Scientist: The target is ribosomal RNA large subunit methyltransferase H from a Myxococcales bacterium.

Target sequence: MKALVLSTARLREASLIERFDYYAKLLRNRLPIEFTQLKKGITARHIPKGWHTVALDEGGRQLSSVEMSRKVSEWMNKGLGGVVFLVGAADGLSAEERALADETISLSRMTLPHQFCFVLVAEQLYRATSILRGEAYHRE

Starting binder: SKSKEGGKVDEKEVNKYLDKFAKYLRKNNPDMTDEQIEDYRDPFYHLSKDGKPFFKLFQKFVEEVSQ

Structure prediction before any mutation:
Amino acid sequence: MKALVLSTARLREASLIERFDYYAKLLRNRLPIEFTQLKKGITARHIPKGWHTVALDEGGRQLSSVEMSRKVSEWMNKGLGGVVFLVGAADGLSAEERALADETISLSRMTLPHQFCFVLVAEQLYRATSILRGEAYHRE
Amino acid sequence: SKSKEGGKVDEKEVNKYLDKFAKYLRKNNPDMTDEQIEDYRDPFYHLSKDGKPFFKLFQKFVEEVSQ
């Protein structure tokens, strides 16, 4: 199974790209992740067929790390080709973009700069896959 | 051999800003439990301790929202 982050937000900070790449490298043999920046809105053509699609929105359900690990396990057990995370720009996702998603989750109960969101997706997936593998990334 | 993955930061300094962030979270989210706050802030610990340039961005954000 693969992961894809689709965003219309401009990726401007080298430090955030470096942090995304750091976690993407760690995920290479667990849940490969890519990031795609789109100049225009997100449409159905950007979503691989049969992939599960998740909208990231402040109004979505906030998951604990354990709950996120269960989500990842469920997606893997369904035999999905991948999971797509939709990340809006500063204005958020449009109603049309949100309608592409199979579910909505929140990485934050508050507004964060949108450029943090793609890095947080990568970190959260590494944390979730570490929980599933019984590794000590988030445990003592 | 060490990787050049953004450099390391003093954990005392990271924890100082995580404490400020937790205080901000409590102030603006009175319904959050201590466990939720921990789950919410812990990603920033990991992103920051091995990512000095990221930590600088996080510090700036925390300072802005904490006044």

Colleague: All structures and binding outcomes here are predictions from modeled interfaces, not measurements.

Scientist: Is the binder predicted to bind better with Gly6→Met/Leu25→Ile/Met32→Leu/Gly51→Ala?

Colleague: No, far worse, and the model cannot place it reliably. In the starting design, our reference, binder Leu25 rests against target Met110, both glycines skim target Arg19, and binder Met32 has no lasting contact. Replacing glycines may restrict the loops, but no single change can be blamed.

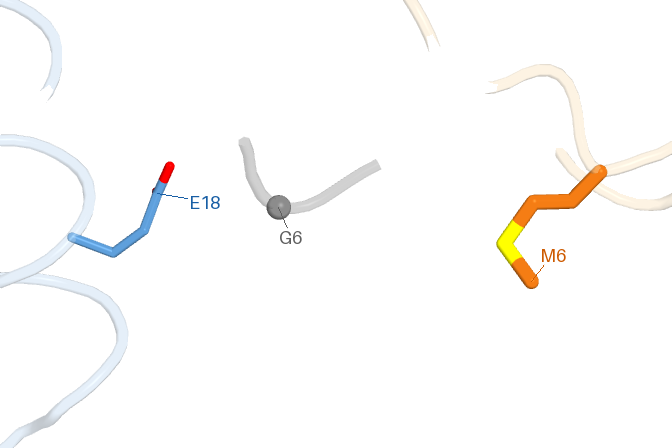
Gly6→Met overlaid on the reference pose near target Glu18, with the old side chain gray, the new one orange and target residues blue. Here and below, any dashes link polar atoms that lie close in one sampled model; the discussion ignores those that don't recur across predictions.

Scientist: Can Tyr40→Asn be regarded as beneficial?

Colleague: No, it is predicted to be highly detrimental, leaving no dependable pose. Tyr40, in the binder's second helix, lies against target Gln62 and Ser108 and hydrogen-bonds to Ser108 and the Arg109 backbone. Asparagine can also form hydrogen bonds, but probably offers too little reach and nonpolar surface.

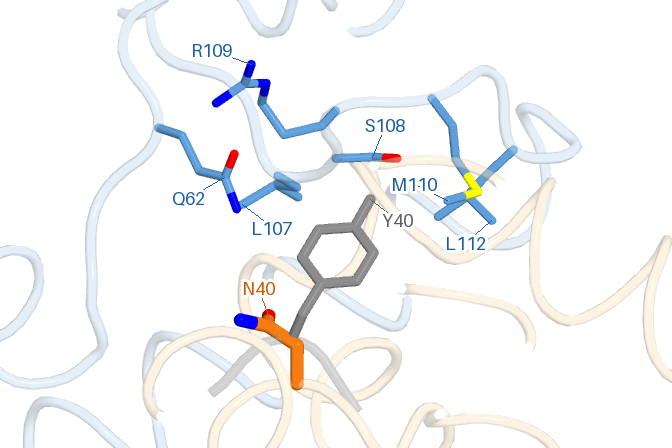
Tyr40→Asn overlaid on the reference pose beside target Gln62, Ser108 and Arg109.

Scientist: Should Tyr40→Lys be considered a downgrade?

Colleague: Yes, a large predicted downgrade, again without a trustworthy pose. Lysine has the length, but brings a positive charge near target Arg109. Together with asparagine, it suggests that this site disfavors strongly polar replacements.

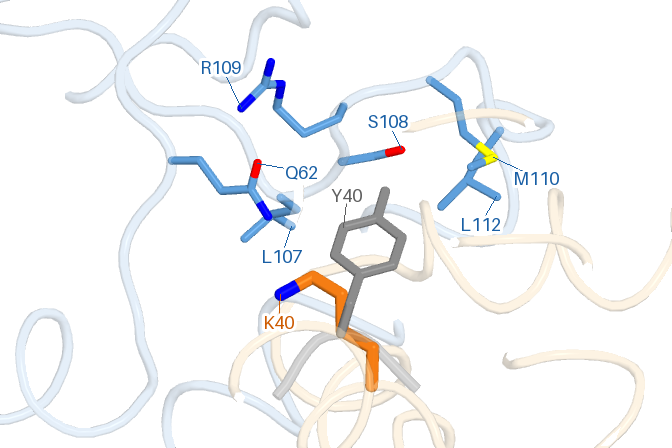
Tyr40→Lys overlaid on the reference pose beside target Gln62, Ser108 and Arg109.

Scientist: Is Phe54→Leu/Leu57→Phe expected to bind worse than the reference?

Colleague: Yes, far worse, with no reliable placement. Both positions lie in the binder's third helix and touch target Leu16 and Phe116, with Phe54 also reaching Arg19 and Leu57 reaching Glu13. The swap preserves their combined hydrophobicity, so shape probably matters on this patch.

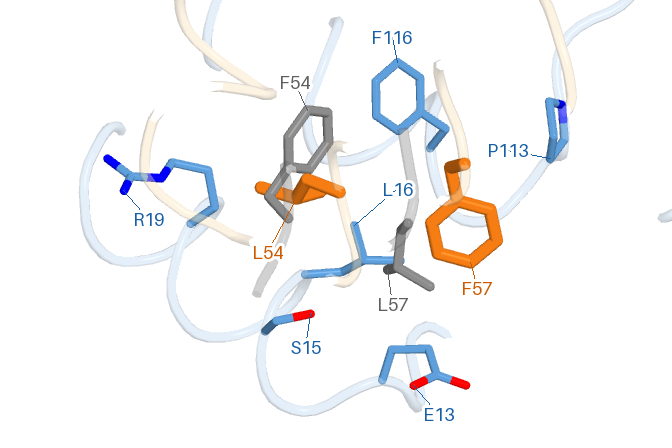
Phe54→Leu/Leu57→Phe with target Glu13, Leu16, Arg19 and Phe116.

Scientist: Tell me what Glu5→Asn/Asp31→Glu/His46→Trp/Leu57→Ser does to predicted affinity.

Colleague: It lowers it sharply, and the binding arrangement becomes uncertain. In the reference, the binder's Glu5 backbone bonds to target Arg19, Asp31 forms a salt bridge with target Arg109, and His46 leans on target Tyr137. Serine at binder position 57 would remove nonpolar cover from target Leu16 and Phe116, though any of these changes could contribute.

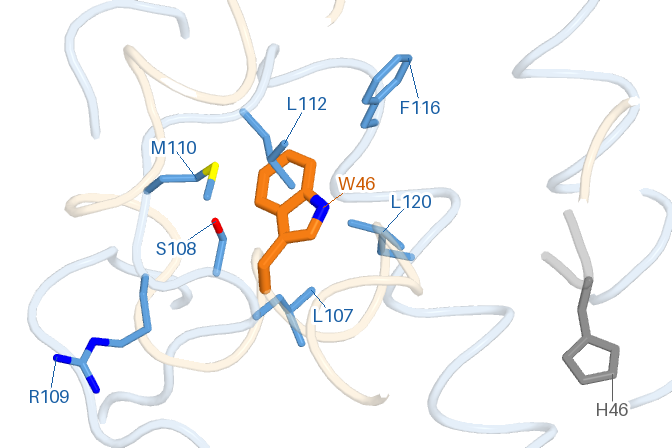
His46→Trp overlaid on the reference pose, with target residues including Leu112, Phe116 and Leu120.

Scientist: Does the model favor His46→Ile alone?

Colleague: No, it predicts far worse binding and settles on no pose. Binder His46 presents a flat, polar ring to target Tyr137. Branched isoleucine may fit that aromatic neighbor poorly, although this contact hardly explains so large a drop.

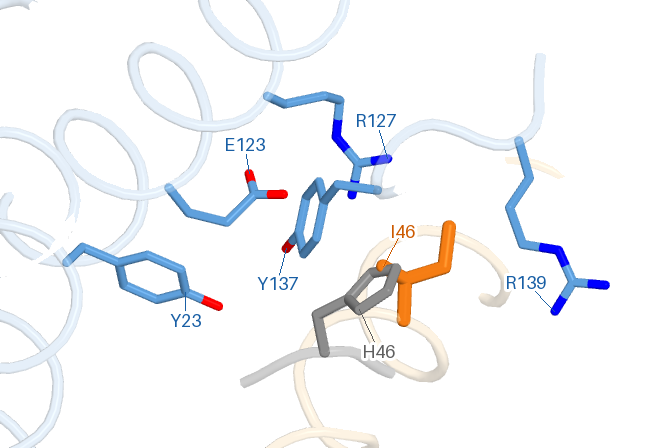
His46→Ile with target Tyr23, Glu123, Arg127 and Tyr137.

Scientist: Would Met32→Tyr/His46→Ile be beneficial?

Colleague: No, it is strongly detrimental in the prediction, with no credible pose. Binder Met32 has no steady contact to lose, and tyrosine there does not rescue the isoleucine variant. The starting design remains the reference.

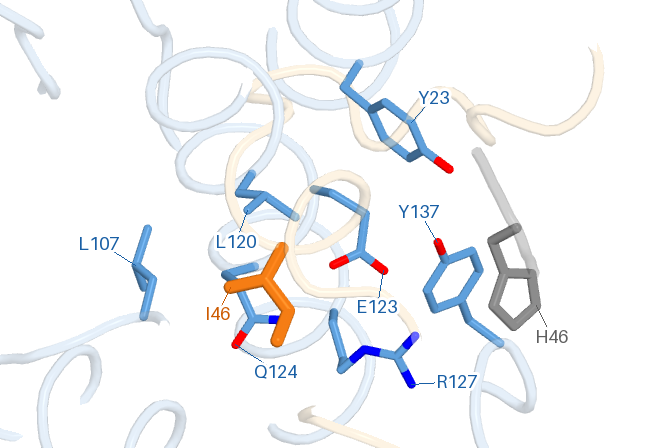
His46→Ile overlaid on the reference pose near target Tyr23, Glu123 and Tyr137.

Scientist: Would you call Lys4→Asp/Pro43→His a downgrade?

Colleague: No, it is a predicted upgrade and becomes the reference. Binder Pro43 merely rests on target Glu123, whereas His43 hydrogen-bonds to Glu123 and Arg127 and also touches Gln124. Histidine can donate and accept hydrogen bonds, which suits these oppositely charged neighbors.

Binder position 4 has no steady contact either way, so His43 is the likelier cause, though it is not isolated. Elsewhere, binder Tyr24 trades target Met110 for hydrogen bonds to Thr111, and binder Phe21 meets target Leu112.

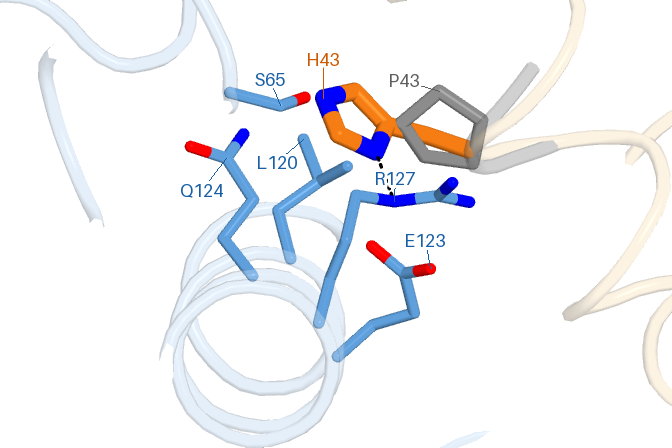
Pro43→His with target Glu123, Gln124 and Arg127.

Scientist: Is Tyr40→Leu worse at binding in the model?

Colleague: No, it is predicted to be better, and it carries forward. In the reference, binder Tyr40 hydrogen-bonds to target Leu107 and Ser108, while leucine simply sits against Ser108. Binder Tyr24 returns to target Met110, giving up Thr111, and binder Phe21 leaves target Leu112. Binder Met32 and Gln36 gain contacts with target Arg109 and Gln62, respectively.

So the tyrosine's hydrogen bonds are dispensable in this background. Given asparagine and lysine, I infer that position 40 needs nonpolar bulk, and that compact leucine lets its neighbors settle closer.

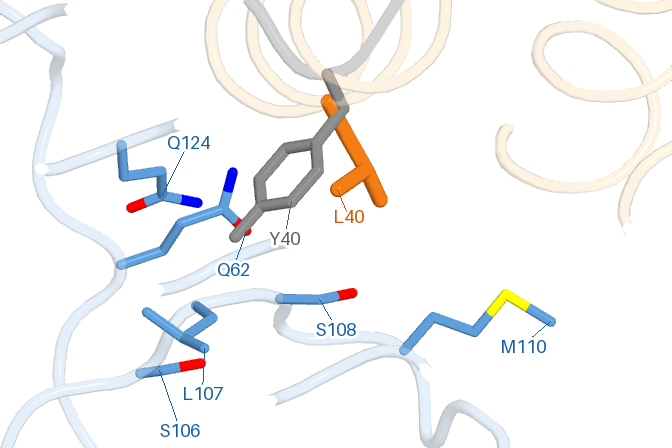
Tyr40→Leu with target Gln62, Leu107 and Ser108.

Scientist: What does Asp50→Glu do to affinity?

Colleague: It lowers predicted affinity. Asp50, in the loop after the binder's second helix, bonds through its backbone to target Arg19. Glutamate bonds to target Tyr22 instead, while binder Ile47's precursor, Leu47, loses its backbone bond to Arg19 and binder Phe44 loses target Phe116. The longer side chain may pull this region out of position.

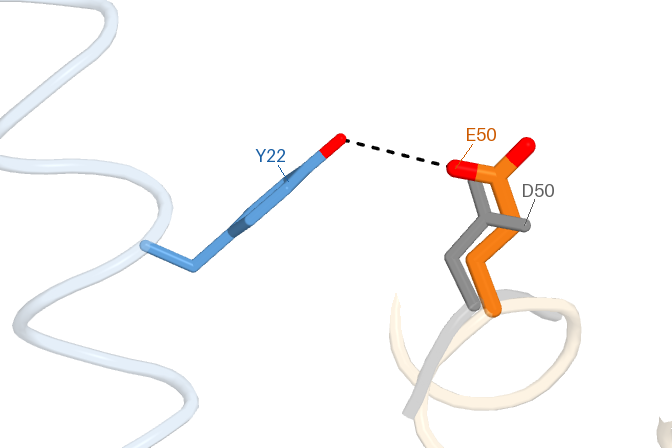
Asp50→Glu with target Tyr22.

Scientist: Does Gln36→Met/Tyr45→Phe improve binding?

Colleague: No, the prediction is about the same, so the reference stays. Binder Met36 retains glutamine's contact and backbone bond with target Gln62 and adds contact with Arg109. Binder Tyr45 only grazes target Arg139, and phenylalanine makes no lasting contact. A backbone bond can survive a side-chain change, which may explain the tolerance.

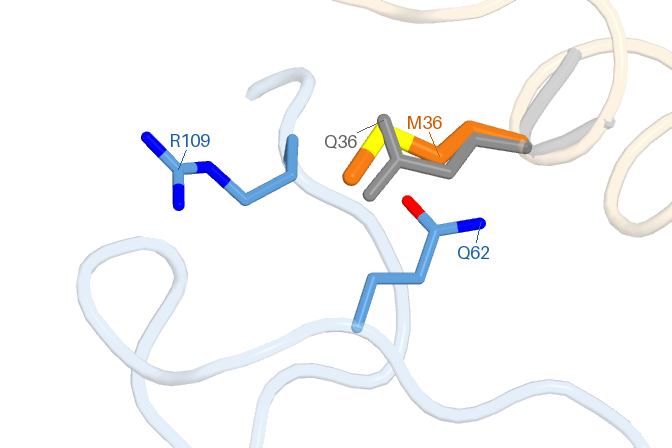
Gln36→Met with target Gln62 and Arg109.

Scientist: Can Glu35→Ile/Leu40→Ser/Tyr45→Asn/Phe54→Leu be counted as beneficial?

Colleague: No, it is predicted to be very detrimental, and the pose is unresolved. Binder Glu35 and Tyr45 contribute little direct contact. Ser40 would strip nonpolar bulk from beside target Ser108, and Leu54 removes the ring next to target Leu16, Arg19 and Phe116. Those are plausible causes, but their effects cannot be separated.

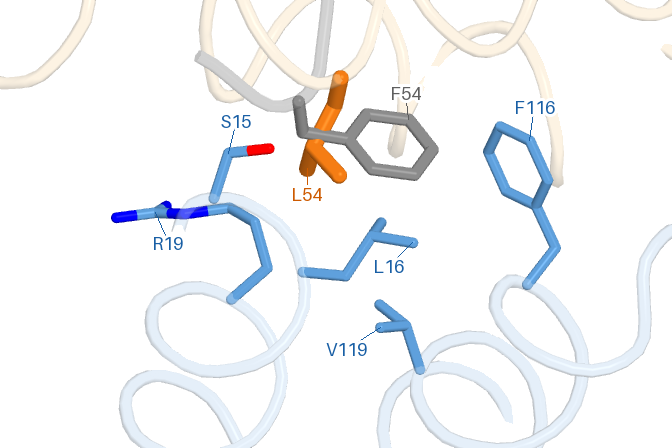
Phe54→Leu with target Leu16, Arg19 and Phe116.

Scientist: Is Lys2→Asp/Asp39→Glu/Leu47→Ile/Asp50→Asn a downgrade from the reference?

Colleague: No, the model rates it an upgrade, and all these changes carry forward. Binder Asp39 only brushes the target from Gln62 to Ser65, while the longer Glu39 touches Ser64 and hydrogen-bonds to Ser65's side chain and backbone. A carboxylate is well suited to such hydroxyl and amide donors.

Binder Asn50 keeps the backbone bond to target Arg19 and adds side-chain bonds to Arg19 and Tyr22. Binder Ile47 stays against target Tyr23, Val119 and Glu123, exchanging contact with Leu120 for Arg19. Binder position 2 has no steady contact. The new hydrogen bonds plausibly help, but the credit belongs to the set.

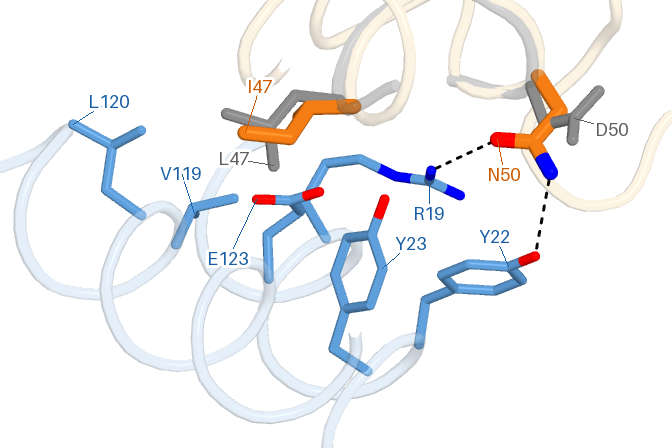
Leu47→Ile/Asp50→Asn with target Arg19, Tyr22, Tyr23, Val119 and Glu123.

Scientist: Is the Glu39→Tyr variant expected to be worse?

Colleague: Yes, far worse. Tyrosine spreads over target Leu63, Ser64, Ser65 and Gln124, bonding to Gln124 and the Leu63 backbone. But glutamate's bonds to Ser65 vanish, as do binder Asn50's side-chain bonds to target Arg19 and Tyr22. The bulky ring may shift the binder, so broader local contact comes at a cost elsewhere.

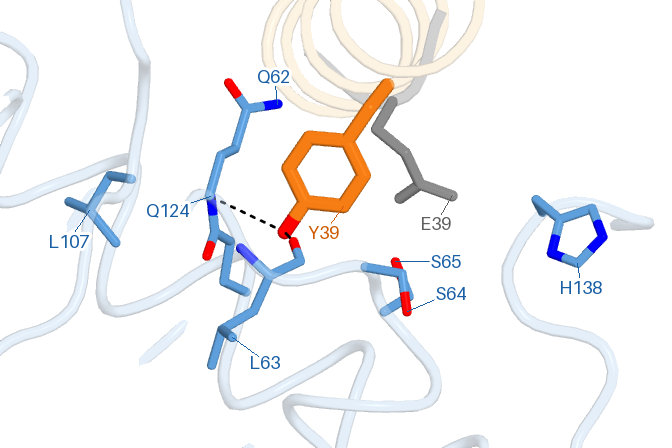
Glu39→Tyr with target Leu63, Ser64, Ser65 and Gln124.

Scientist: Tell me how Gly6→Asn affects affinity.

Colleague: It leaves predicted affinity essentially unchanged, and it is not kept. Binder Gly6 only skims target Glu18 and Arg19, and asparagine has no steady partner, so this loop position seems peripheral. A salt bridge between binder Asp31 and target Arg109 appears without a net benefit.

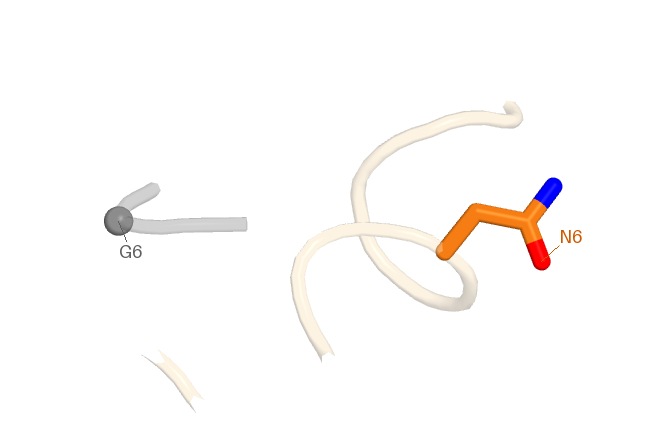
Gly6→Asn with the reference overlaid on the new pose and no target residue near enough to draw.

Scientist: Does the binder bind better with Glu39→Ile/Asp42→Asn/Ile47→Ala/Pro53→Ile?

Colleague: No, it is predicted to be far worse, with no convincing pose. Binder Ile39 cannot make glutamate's bonds to target Ser65, and Asn42 lacks the charge for the salt bridge to target Arg127. Binder Ala47 would leave space beside target Tyr23 and Val119, and Ile53 replaces the proline lying on target Ser15. No single loss is isolated.

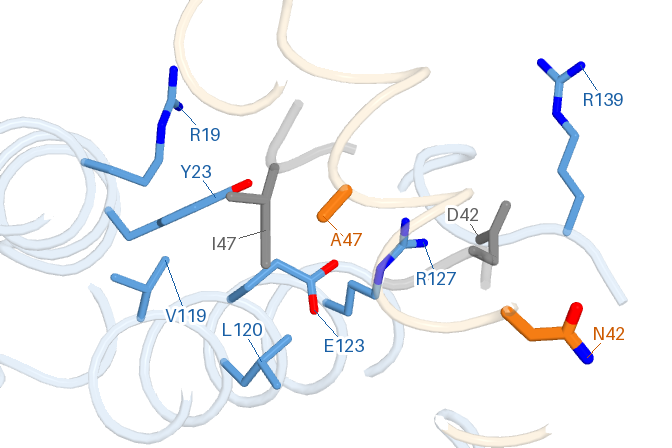
Ile47→Ala/Asp42→Asn with target Arg19, Tyr23, Val119, Arg127 and Arg139.

Scientist: Which design comes out best overall?

Colleague: The one carrying Lys2→Asp/Lys4→Asp/Asp39→Glu/Tyr40→Leu/Pro43→His/Leu47→Ile/Asp50→Asn. It is predicted to bind far better than the start, with a confidently modeled interface.

Final binder: SDSDEGGKVDEKEVNKYLDKFAKYLRKNNPDMTDEQIEELRDHFYHISKNGKPFFKLFQKFVEEVSQ

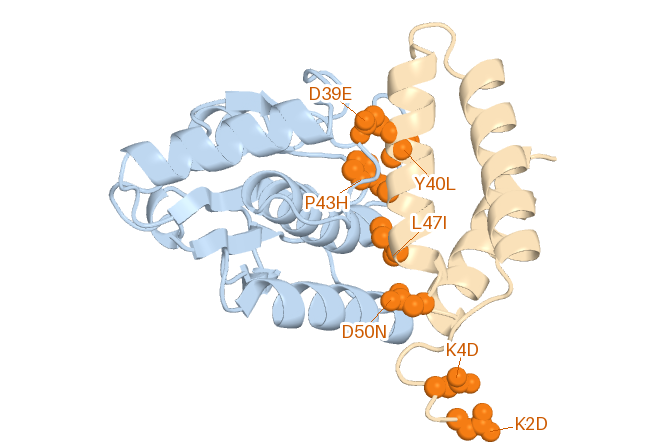
The final complex, with the target pale blue, the binder pale orange and side chains that differ from the start as orange spheres.

Scientist: What does this target want from a binder?

Colleague: The predictions favor a closely fitted hydrophobic core. Binder Phe44, Ile47, Phe54, Leu57 and Phe61 cover target Leu16, Tyr23, Leu112, Phe116, Val119 and Leu120, while binder Phe21, Tyr24 and Leu25 gather around target Met110. Binder position 40 favors nonpolar bulk beside target Ser108, with leucine doing best.

Around that core, they favor polar side chains of suitable reach: binder Glu39 for target Ser65, Asp42 for Arg127, His43 for Glu123 and Arg127, and Asn50 for Arg19 and Tyr22. Binder His46 is worth keeping against target Tyr137. Support for the residues at 43, 47 and 50 comes from combined changes, and several core contacts are never varied.

On the binder, the predictions argue against asparagine or lysine at 40, isoleucine at 46, tyrosine at 39, glutamate at 50, and swapping Phe54 with Leu57. Added contacts appear useful only when the rest of the interface stays seated.